# Shaping an antibody against ClgR

Our starting design is an antibody Fv that sits, mainly through its heavy-chain loops, across helices and loops of ClgR, a transcriptional regulator from Mycobacterium tuberculosis.

Target: MAALVREVVGDVLRGARMSQGRTLREVSDSARVSLGYLSEIERGRKEPSSELLSAICTALQLPLSVVLIDAGERMARQERLARATPAGRATGATIDASTKVVIAPVVSLAVA

Starting design: VH: QVQLQESGPGLVKPSETLSLTCTVSGFSISNNLWHWVRQAPGKGLEWLGVIYYTGYTNYNTPFTSRLTISVDTSKNQFSLKLSSVTAADTAVYYCARVYNGGFGHWGQGTLVTVSS VL: EIVLTQSPDFQSVTPKEKVTITCRASQSVSKYLHWYQQKPDQSPKLLIKHATTLLSGIPSRFSGSGSGTDFTLTINSLEAEDAATYYCQQNDNSPLTFGQGTKLEIK

Computed backbone of the complex, before any changes:
Amino acid sequence: MAALVREVVGDVLRGARMSQGRTLREVSDSARVSLGYLSEIERGRKEPSSELLSAICTALQLPLSVVLIDAGERMARQERLARATPAGRATGATIDASTKVVIAPVVSLAVA
Amino acid sequence: QVQLQESGPGLVKPSETLSLTCTVSGFSISNNLWHWVRQAPGKGLEWLGVIYYTGYTNYNTPFTSRLTISVDTSKNQFSLKLSSVTAADTAVYYCARVYNGGFGHWGQGTLVTVSS
Amino acid sequence: EIVLTQSPDFQSVTPKEKVTITCRASQSVSKYLHWYQQKPDQSPKLLIKHATTLLSGIPSRFSGSGSGTDFTLTINSLEAEDAATYYCQQNDNSPLTFGQGTKLEIK
Repeated sequence: MAALVREVVGDVLRGARMSQGRTLREVSDSARVSLGYLSEIERGRKEPSSELLSAICTALQLPLSVVLIDAGERMARQERLARATPAGRATGATIDASTKVVIAPVVSLAVA
Repeated sequence: QVQLQESGPGLVKPSETLSLTCTVSGFSISNNLWHWVRQAPGKGLEWLGVIYYTGYTNYNTPFTSRLTISVDTSKNQFSLKLSSVTAADTAVYYCARVYNGGFGHWGQGTLVTVSS
Repeated sequence: EIVLTQSPDFQSVTPKEKVTITCRASQSVSKYLHWYQQKPDQSPKLLIKHATTLLSGIPSRFSGSGSGTDFTLTINSLEAEDAATYYCQQNDNSPLTFGQGTKLEIK
């Protein structure tokens, strides 16, 4: 079963925040969003706009592109596992690691 | 708690490759950015580059042709290779991670001397 | 590349006096400027994040101010243990850069 994009992106954002030892309040204040809204995004219960997602990534010091590639790789892994089961019939939508070459280099806002 | 520890040879000959490993303990390497910073004796701090745990890297401009940073999530480690070294590459090398908005955690540093 | 220029490079200071160290960025780094203390033979220690926020466990005599291009680290009543080199660092734009350092000595 494929996870929703918002769920996978939420997992990436939450993992990054917790790994950095930062609170929902610190990140929501930096991204200028409410604490409750950020919490819902991290849980995969809300879809942020591109602008809002970019602001959250900036607050987490991660390029949006890096977050999206991480999410894409997690989804690709889930799609491979679904294919390996007896009921797996997903058509090949696996994102090849080589396609990362077309993604813009990581910018400083996410580097730290 | 969280501990970063640099390891590798302390002496490297000119034109060869400097190779270091940072071992992370007390914390998973996943979901974070991992940095290398160096400091020549008596000089300031110089950022070398960063790796995200998925393998994406960004290097300081002077090092783009000589620097390779890699990650091994199964060993909870990330590594630095700097090729074609000269005496100018003699420095204390630190691994670091973002914590509390800046570099909140640092390794103890390891001196690498480039000498004939 | 964003160049961070600290002033002064070196300062010899009497205990209990106020010390001010400045950091000027060649272009705006917003609030993404951090201050570190480094004692001899030790790793740098993060003192202040995001220009003004003092980390837990750092003495209250340390404070930071500024945004954009002009930043200040202040030690309101210098203690002997504050003898160290201080660095500002920005992480707003790649490459990450540090100031050249300010060495404080007690005399």

H: and L: mark the antibody's heavy and light chains, each numbered sequentially; unprefixed residues are the target's. H:Tyr52 and H:Tyr53 hydrogen-bond to Asp70, while H:Asn31 and H:Tyr53 engage Arg74. H:Leu33 rests on Leu62, CDR-H3 runs along Ser19 to Gly21, and L:Lys49 pairs with Glu26. All structures and outcomes here are computational estimates, and none has been measured.

## Round 1: H:leucine 33 to phenylalanine

This substitution is computed to be unfavorable. The larger CDR-H1 side chain keeps Leu62 and reaches Pro63, Val111 and Ala112, but the backbone hydrogen bond from H:Gly101 to Gln61 disappears. Touching more of the target does not guarantee a better design.

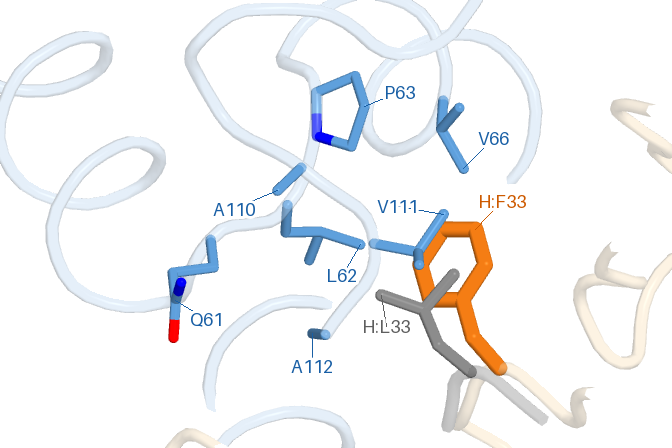
H:leucine 33 to phenylalanine near Leu62, Pro63 and Val111, with the old side chain gray, the new one orange and target residues blue. Only one of the repeated predictions is pictured each time, with dashes for its possible hydrogen bonds; the text counts only contacts that most of the models share.

## Round 2: H:asparagine 31 to glycine, H:leucine 33 to phenylalanine, L:serine 94 to tyrosine

Predicted binding is essentially unchanged. In a different pose, H:Gly31 gives up Arg74, H:Phe33 meets Ala16, Gln20 and Leu62, and L:Tyr94 trades Ser108 for Gln61. Gains and losses may cancel.

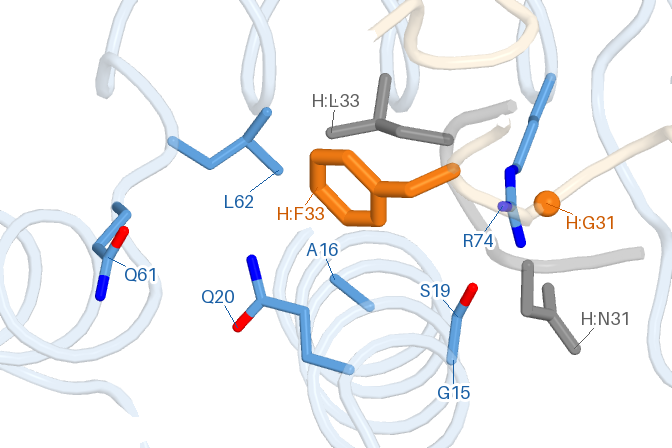
H:leucine 33 to phenylalanine and H:asparagine 31 to glycine, with Ala16, Gln20, Leu62 and Arg74.

## Round 3: H:threonine 54 to serine

Serine probably ranks worse. Threonine in CDR-H2 leans against Asp70, whereas serine only grazes it and Glu73 as the pose shifts. The missing methyl group may have helped seat this loop.

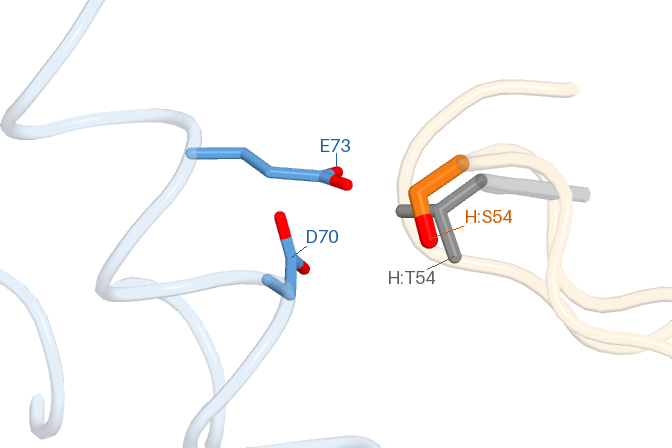
H:threonine 54 to serine beside Asp70 and Glu73.

## Round 4: H:leucine 33 to tyrosine

Tyrosine is predicted to diminish binding. It keeps Leu62 and adds Val106 and Val111, but H:Tyr52 leaves Leu62, H:Thr54 leaves Asp70, and H:Gly101 releases Gln61. The ring seems to fit at its neighbors' expense.

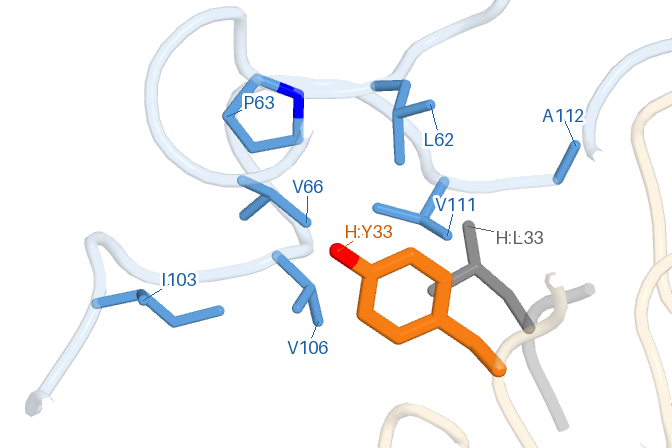
H:leucine 33 to tyrosine among Leu62, Val106 and Val111.

## Round 5: H:asparagine 58 to leucine

The design ranks about the same. Although the pose shifts, neither side chain at this CDR-H2 position steadily touches the target, which may explain the indifference.

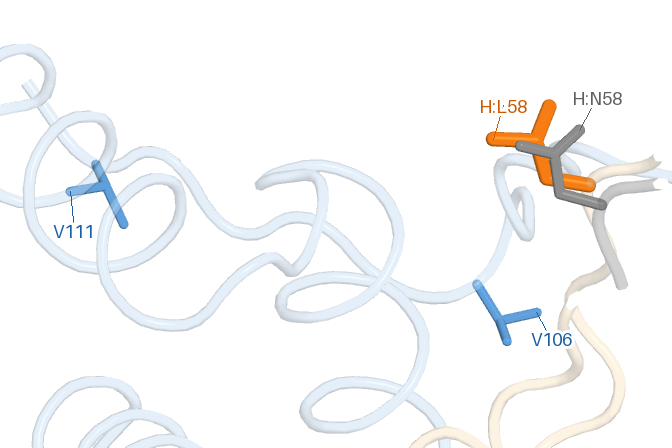
H:asparagine 58 to leucine, with Val106 and Val111.

## Round 6: H:tyrosine 56 to leucine

Predicted binding is reduced. Leucine finds Val66 and Ile69, where the CDR-H2 tyrosine has no steady partner. However, the antibody shifts, breaking the hydrogen bonds from H:Asn31 to Arg74 and H:Tyr52 to Asp70. These plausibly outweigh the new hydrophobic contact.

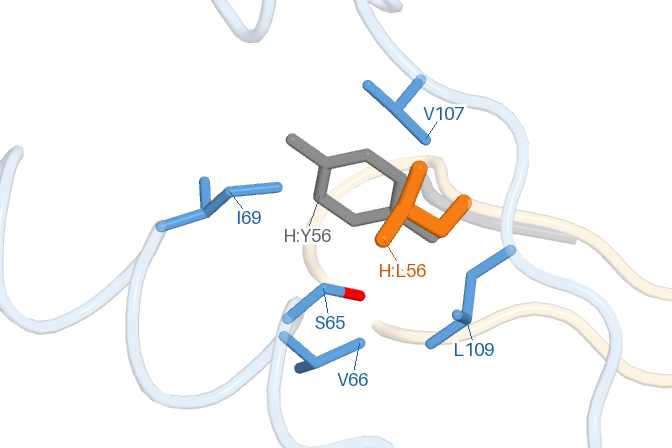
H:tyrosine 56 to leucine near Val66 and Ile69, with the old binder overlaid on the new pose.

## Round 7: H:asparagine 100 to serine

This substitution is computed to be roughly neutral. Both residues join CDR-H3 to Gln20 backbone to backbone, so the side chain probably matters little to that bond.

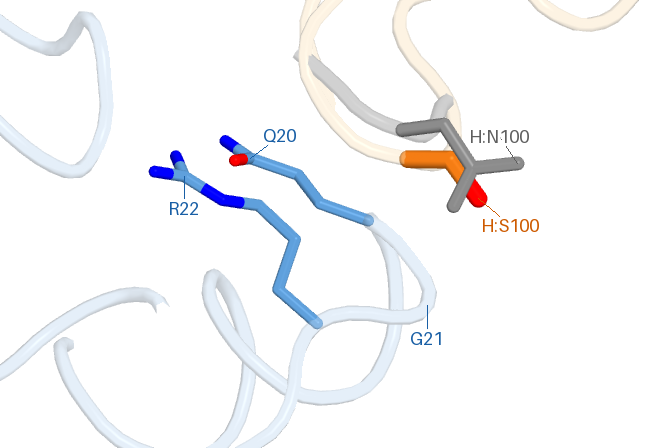
H:asparagine 100 to serine alongside Gln20, Gly21 and Arg22.

## Round 8: H:asparagine 32 to tyrosine, L:lysine 31 to asparagine, L:leucine 96 to methionine

This combination ranks far worse. Beforehand, H:Asn32 hydrogen-bonds to the Ser19 backbone, L:Lys31 brushes Ser30, and L:Leu96 touches Val111. Afterward, the antibody cannot be placed reliably, so contacts cannot tell us which substitution is responsible.

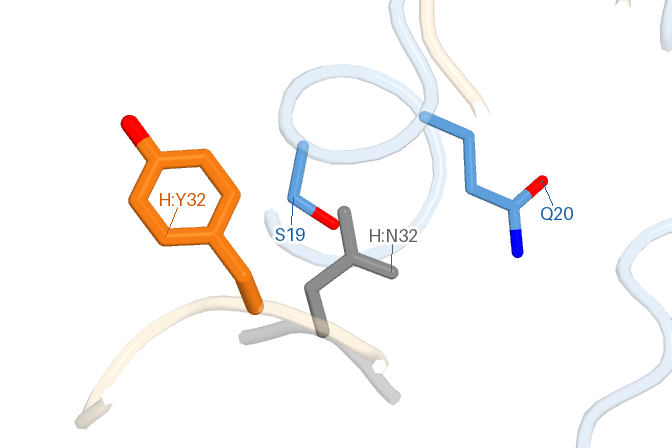
H:asparagine 32 to tyrosine, with Ser19 and Gln20.

## Round 9: H:leucine 33 to phenylalanine, L:serine 30 to tyrosine, L:tyrosine 32 to asparagine

Predicted binding is improved, and this variant replaces the starting design as the running best. H:Phe33 sits on Leu62 just as leucine does, neither new CDR-L1 residue steadily touches the target, and H:Gly101 loses Gln61. Since phenylalanine alone ranks worse, the light-chain pair appears to make the difference, though the contacts do not show how.

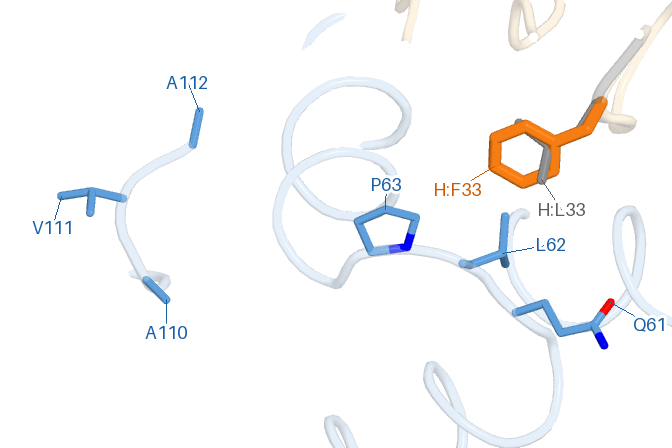
H:leucine 33 to phenylalanine near Gln61, Leu62 and Pro63.

## Round 10: H:asparagine 31 to glycine, H:asparagine 100 to glycine

Together, the glycines are computed to be unfavorable. H:Gly100 preserves the backbone bond to Gln20, but H:Gly31 exchanges Gly15 and Arg74 for a backbone bond to Ser19. The pose shifts, and H:Phe27 and H:Asn32 lose contacts with Ser19. Added flexibility may unsettle the loops.

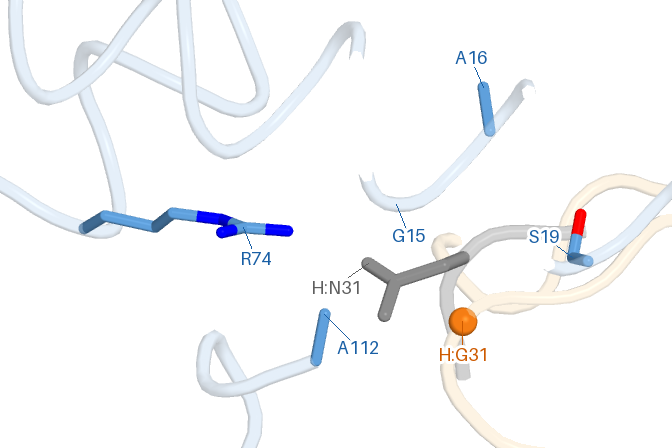
H:asparagine 31 to glycine, with Gly15, Ser19 and Arg74.

## Round 11: H:arginine 97 to asparagine

Asparagine is predicted to boost binding and joins the running best. Arginine's hydrogen bond to the Ser19 backbone goes, and its replacement has no steady target contact. Elsewhere, H:Gly101 and L:His50 both gain hydrogen bonds to Gln61. A shorter, neutral residue at the base of CDR-H3 may let nearby loops settle better.

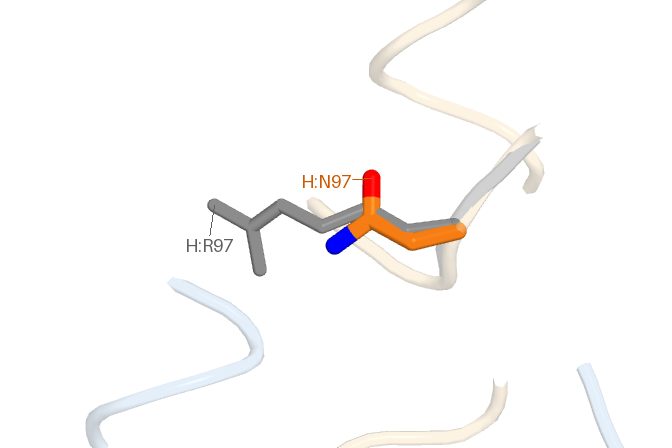
H:arginine 97 to asparagine, with the old binder overlaid on the new pose and no target residue near enough to draw.

## Round 12: H:asparagine 31 to glycine, H:phenylalanine 33 to tryptophan

Predicted binding is sharply reduced. In a different pose, H:Trp33 keeps Leu62 but leaves Val111 for Ser19 and Gln20, while H:Gly31 loses Arg74. The bulky indole, the missing hydrogen bond or both could be responsible.

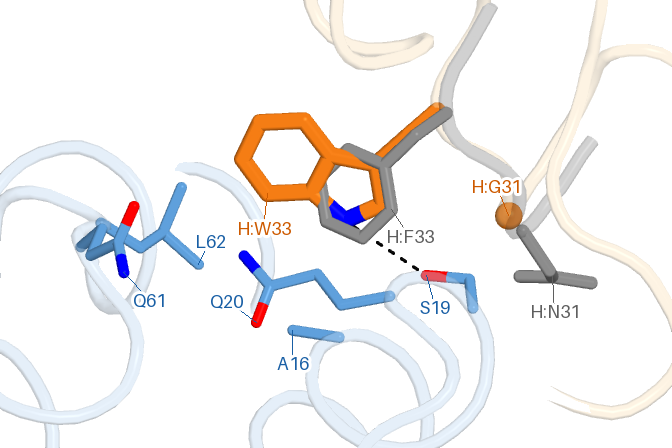
H:phenylalanine 33 to tryptophan and H:asparagine 31 to glycine near Ser19, Gln20 and Leu62, with the old binder overlaid on the new pose.

## Round 13: H:phenylalanine 103 to leucine, L:serine 94 to tyrosine

The pair ranks about level with the running best and is not kept. CDR-H3 loses a faint touch on Ala112, and CDR-L3 loses Ala110. As the pose shifts, H:Phe33 gains Val66 and H:Tyr52 gains Leu62, perhaps compensating.

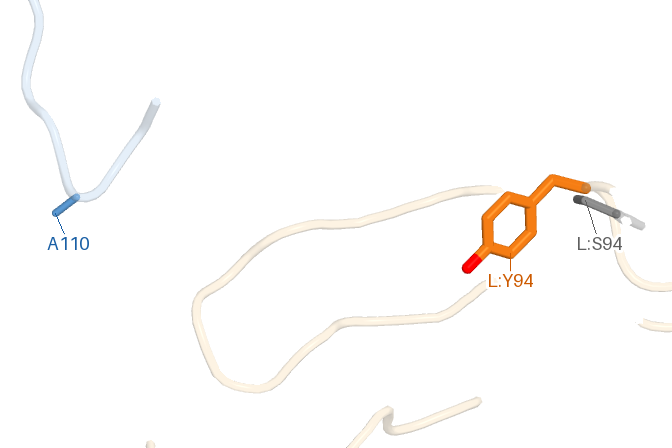
L:serine 94 to tyrosine, with Ala110.

## Round 14: H:phenylalanine 33 to tyrosine, H:tyrosine 52 to phenylalanine, L:serine 94 to alanine

These substitutions are computed to be strongly unfavorable. H:Tyr33 finds hydrogen bonds to Gln20 and the Leu60 backbone, while L:Ala94 leaves Ala110. Lacking a hydroxyl, H:Phe52 loses Asp70 and lies against Leu62, Pro63 and Val66. H:Asn31 also releases Arg74 in the shifted pose, so disruption of this charged patch is a plausible cause.

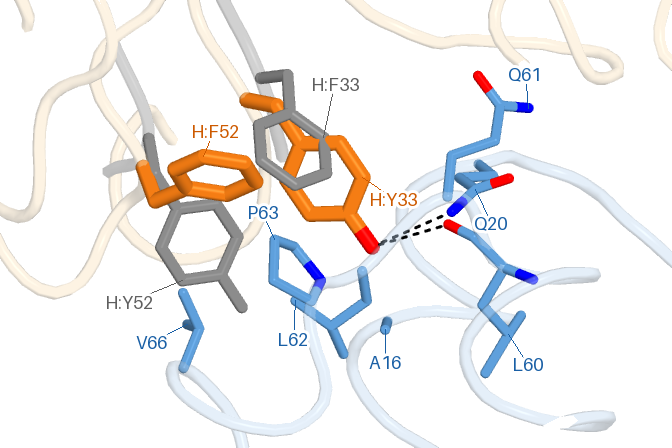
H:phenylalanine 33 to tyrosine and H:tyrosine 52 to phenylalanine, with Gln20, Leu60, Leu62 and Val66.

## Round 15: H:phenylalanine 33 to valine, H:tyrosine 52 to serine, L:histidine 50 to aspartate

The trio is predicted to diminish binding greatly. Both smaller heavy-chain residues touch Leu109, but H:Val33 loses Leu62 and Val111, and H:Ser52 loses Asp70. In CDR-L2, L:Asp50 drops the bond to Gln61, and H:Asn31 again releases Arg74. With so many losses, we cannot single one out.

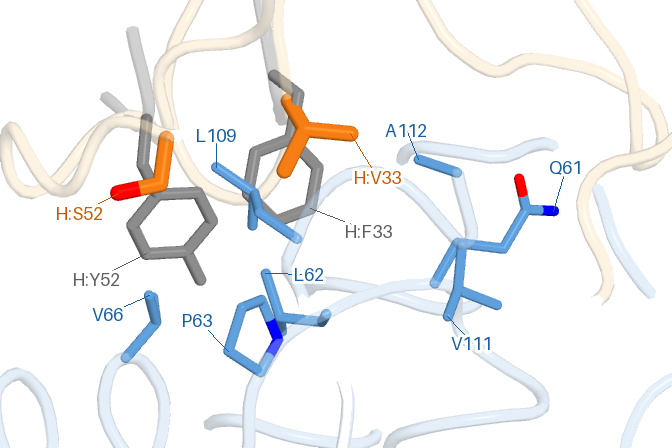
H:phenylalanine 33 to valine and H:tyrosine 52 to serine, with Leu62, Val66 and Leu109.

## Round 16: H:phenylalanine 103 to leucine, L:proline 95 to valine

This pair is computed to be favorable, and both substitutions are kept. Neither new residue, in CDR-H3 or CDR-L3, steadily touches the target. The antibody shifts, shedding contacts with Val111 and Ala112 while H:Phe33 gains Val66. The benefit is presumably indirect, but round 13 shows similar changes without a gain, so the contacts leave it unexplained.

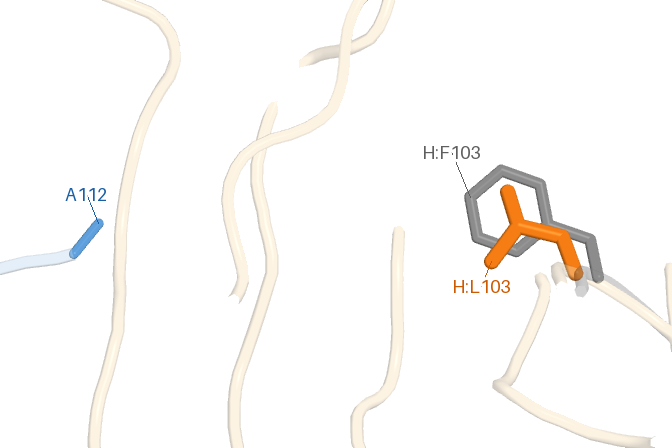
H:phenylalanine 103 to leucine, with Ala112.

## The resulting design

Round 16 gives the overall best, which ranks far better than the start and has a confidently predicted interface. It carries H:Phe33, H:Asn97, H:Leu103, L:Tyr30, L:Asn32 and L:Val95.

Final design: VH: QVQLQESGPGLVKPSETLSLTCTVSGFSISNNFWHWVRQAPGKGLEWLGVIYYTGYTNYNTPFTSRLTISVDTSKNQFSLKLSSVTAADTAVYYCANVYNGGLGHWGQGTLVTVSS VL: EIVLTQSPDFQSVTPKEKVTITCRASQSVYKNLHWYQQKPDQSPKLLIKHATTLLSGIPSRFSGSGSGTDFTLTINSLEAEDAATYYCQQNDNSVLTFGQGTKLEIK

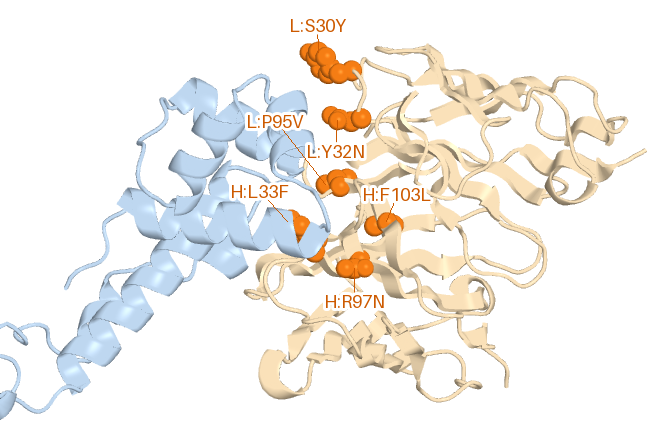
The final complex, with the target pale blue, the binder pale orange and side chains that differ from the start as orange spheres.

So what does ClgR want? The predictions favor hydrogen-bonding partners for Asp70 and Arg74: H:Asn31, H:Tyr52 and H:Tyr53, supported by H:Thr54. They favor a hydrophobic side chain against Leu62, Pro63 and Val66, here H:Phe33, which enters successfully only alongside the CDR-L1 substitutions.

Around that center, H:Phe27 and the small polar H:Asn32 hold Ser19, the CDR-H3 backbone bonds to Gln20 and Gln61, and positively charged L:Lys49 meets Glu26. Residues without steady target contact matter too, as the preference for H:Asn97 over arginine illustrates.

The predictions argue against H:Tyr33, H:Leu56 and combinations containing H:Trp33 or H:Tyr32, and no variant with H:Gly31 improves. Above all, they disfavor buying extra hydrophobic contact at the cost of the hydrogen bonds to Asp70 and Arg74.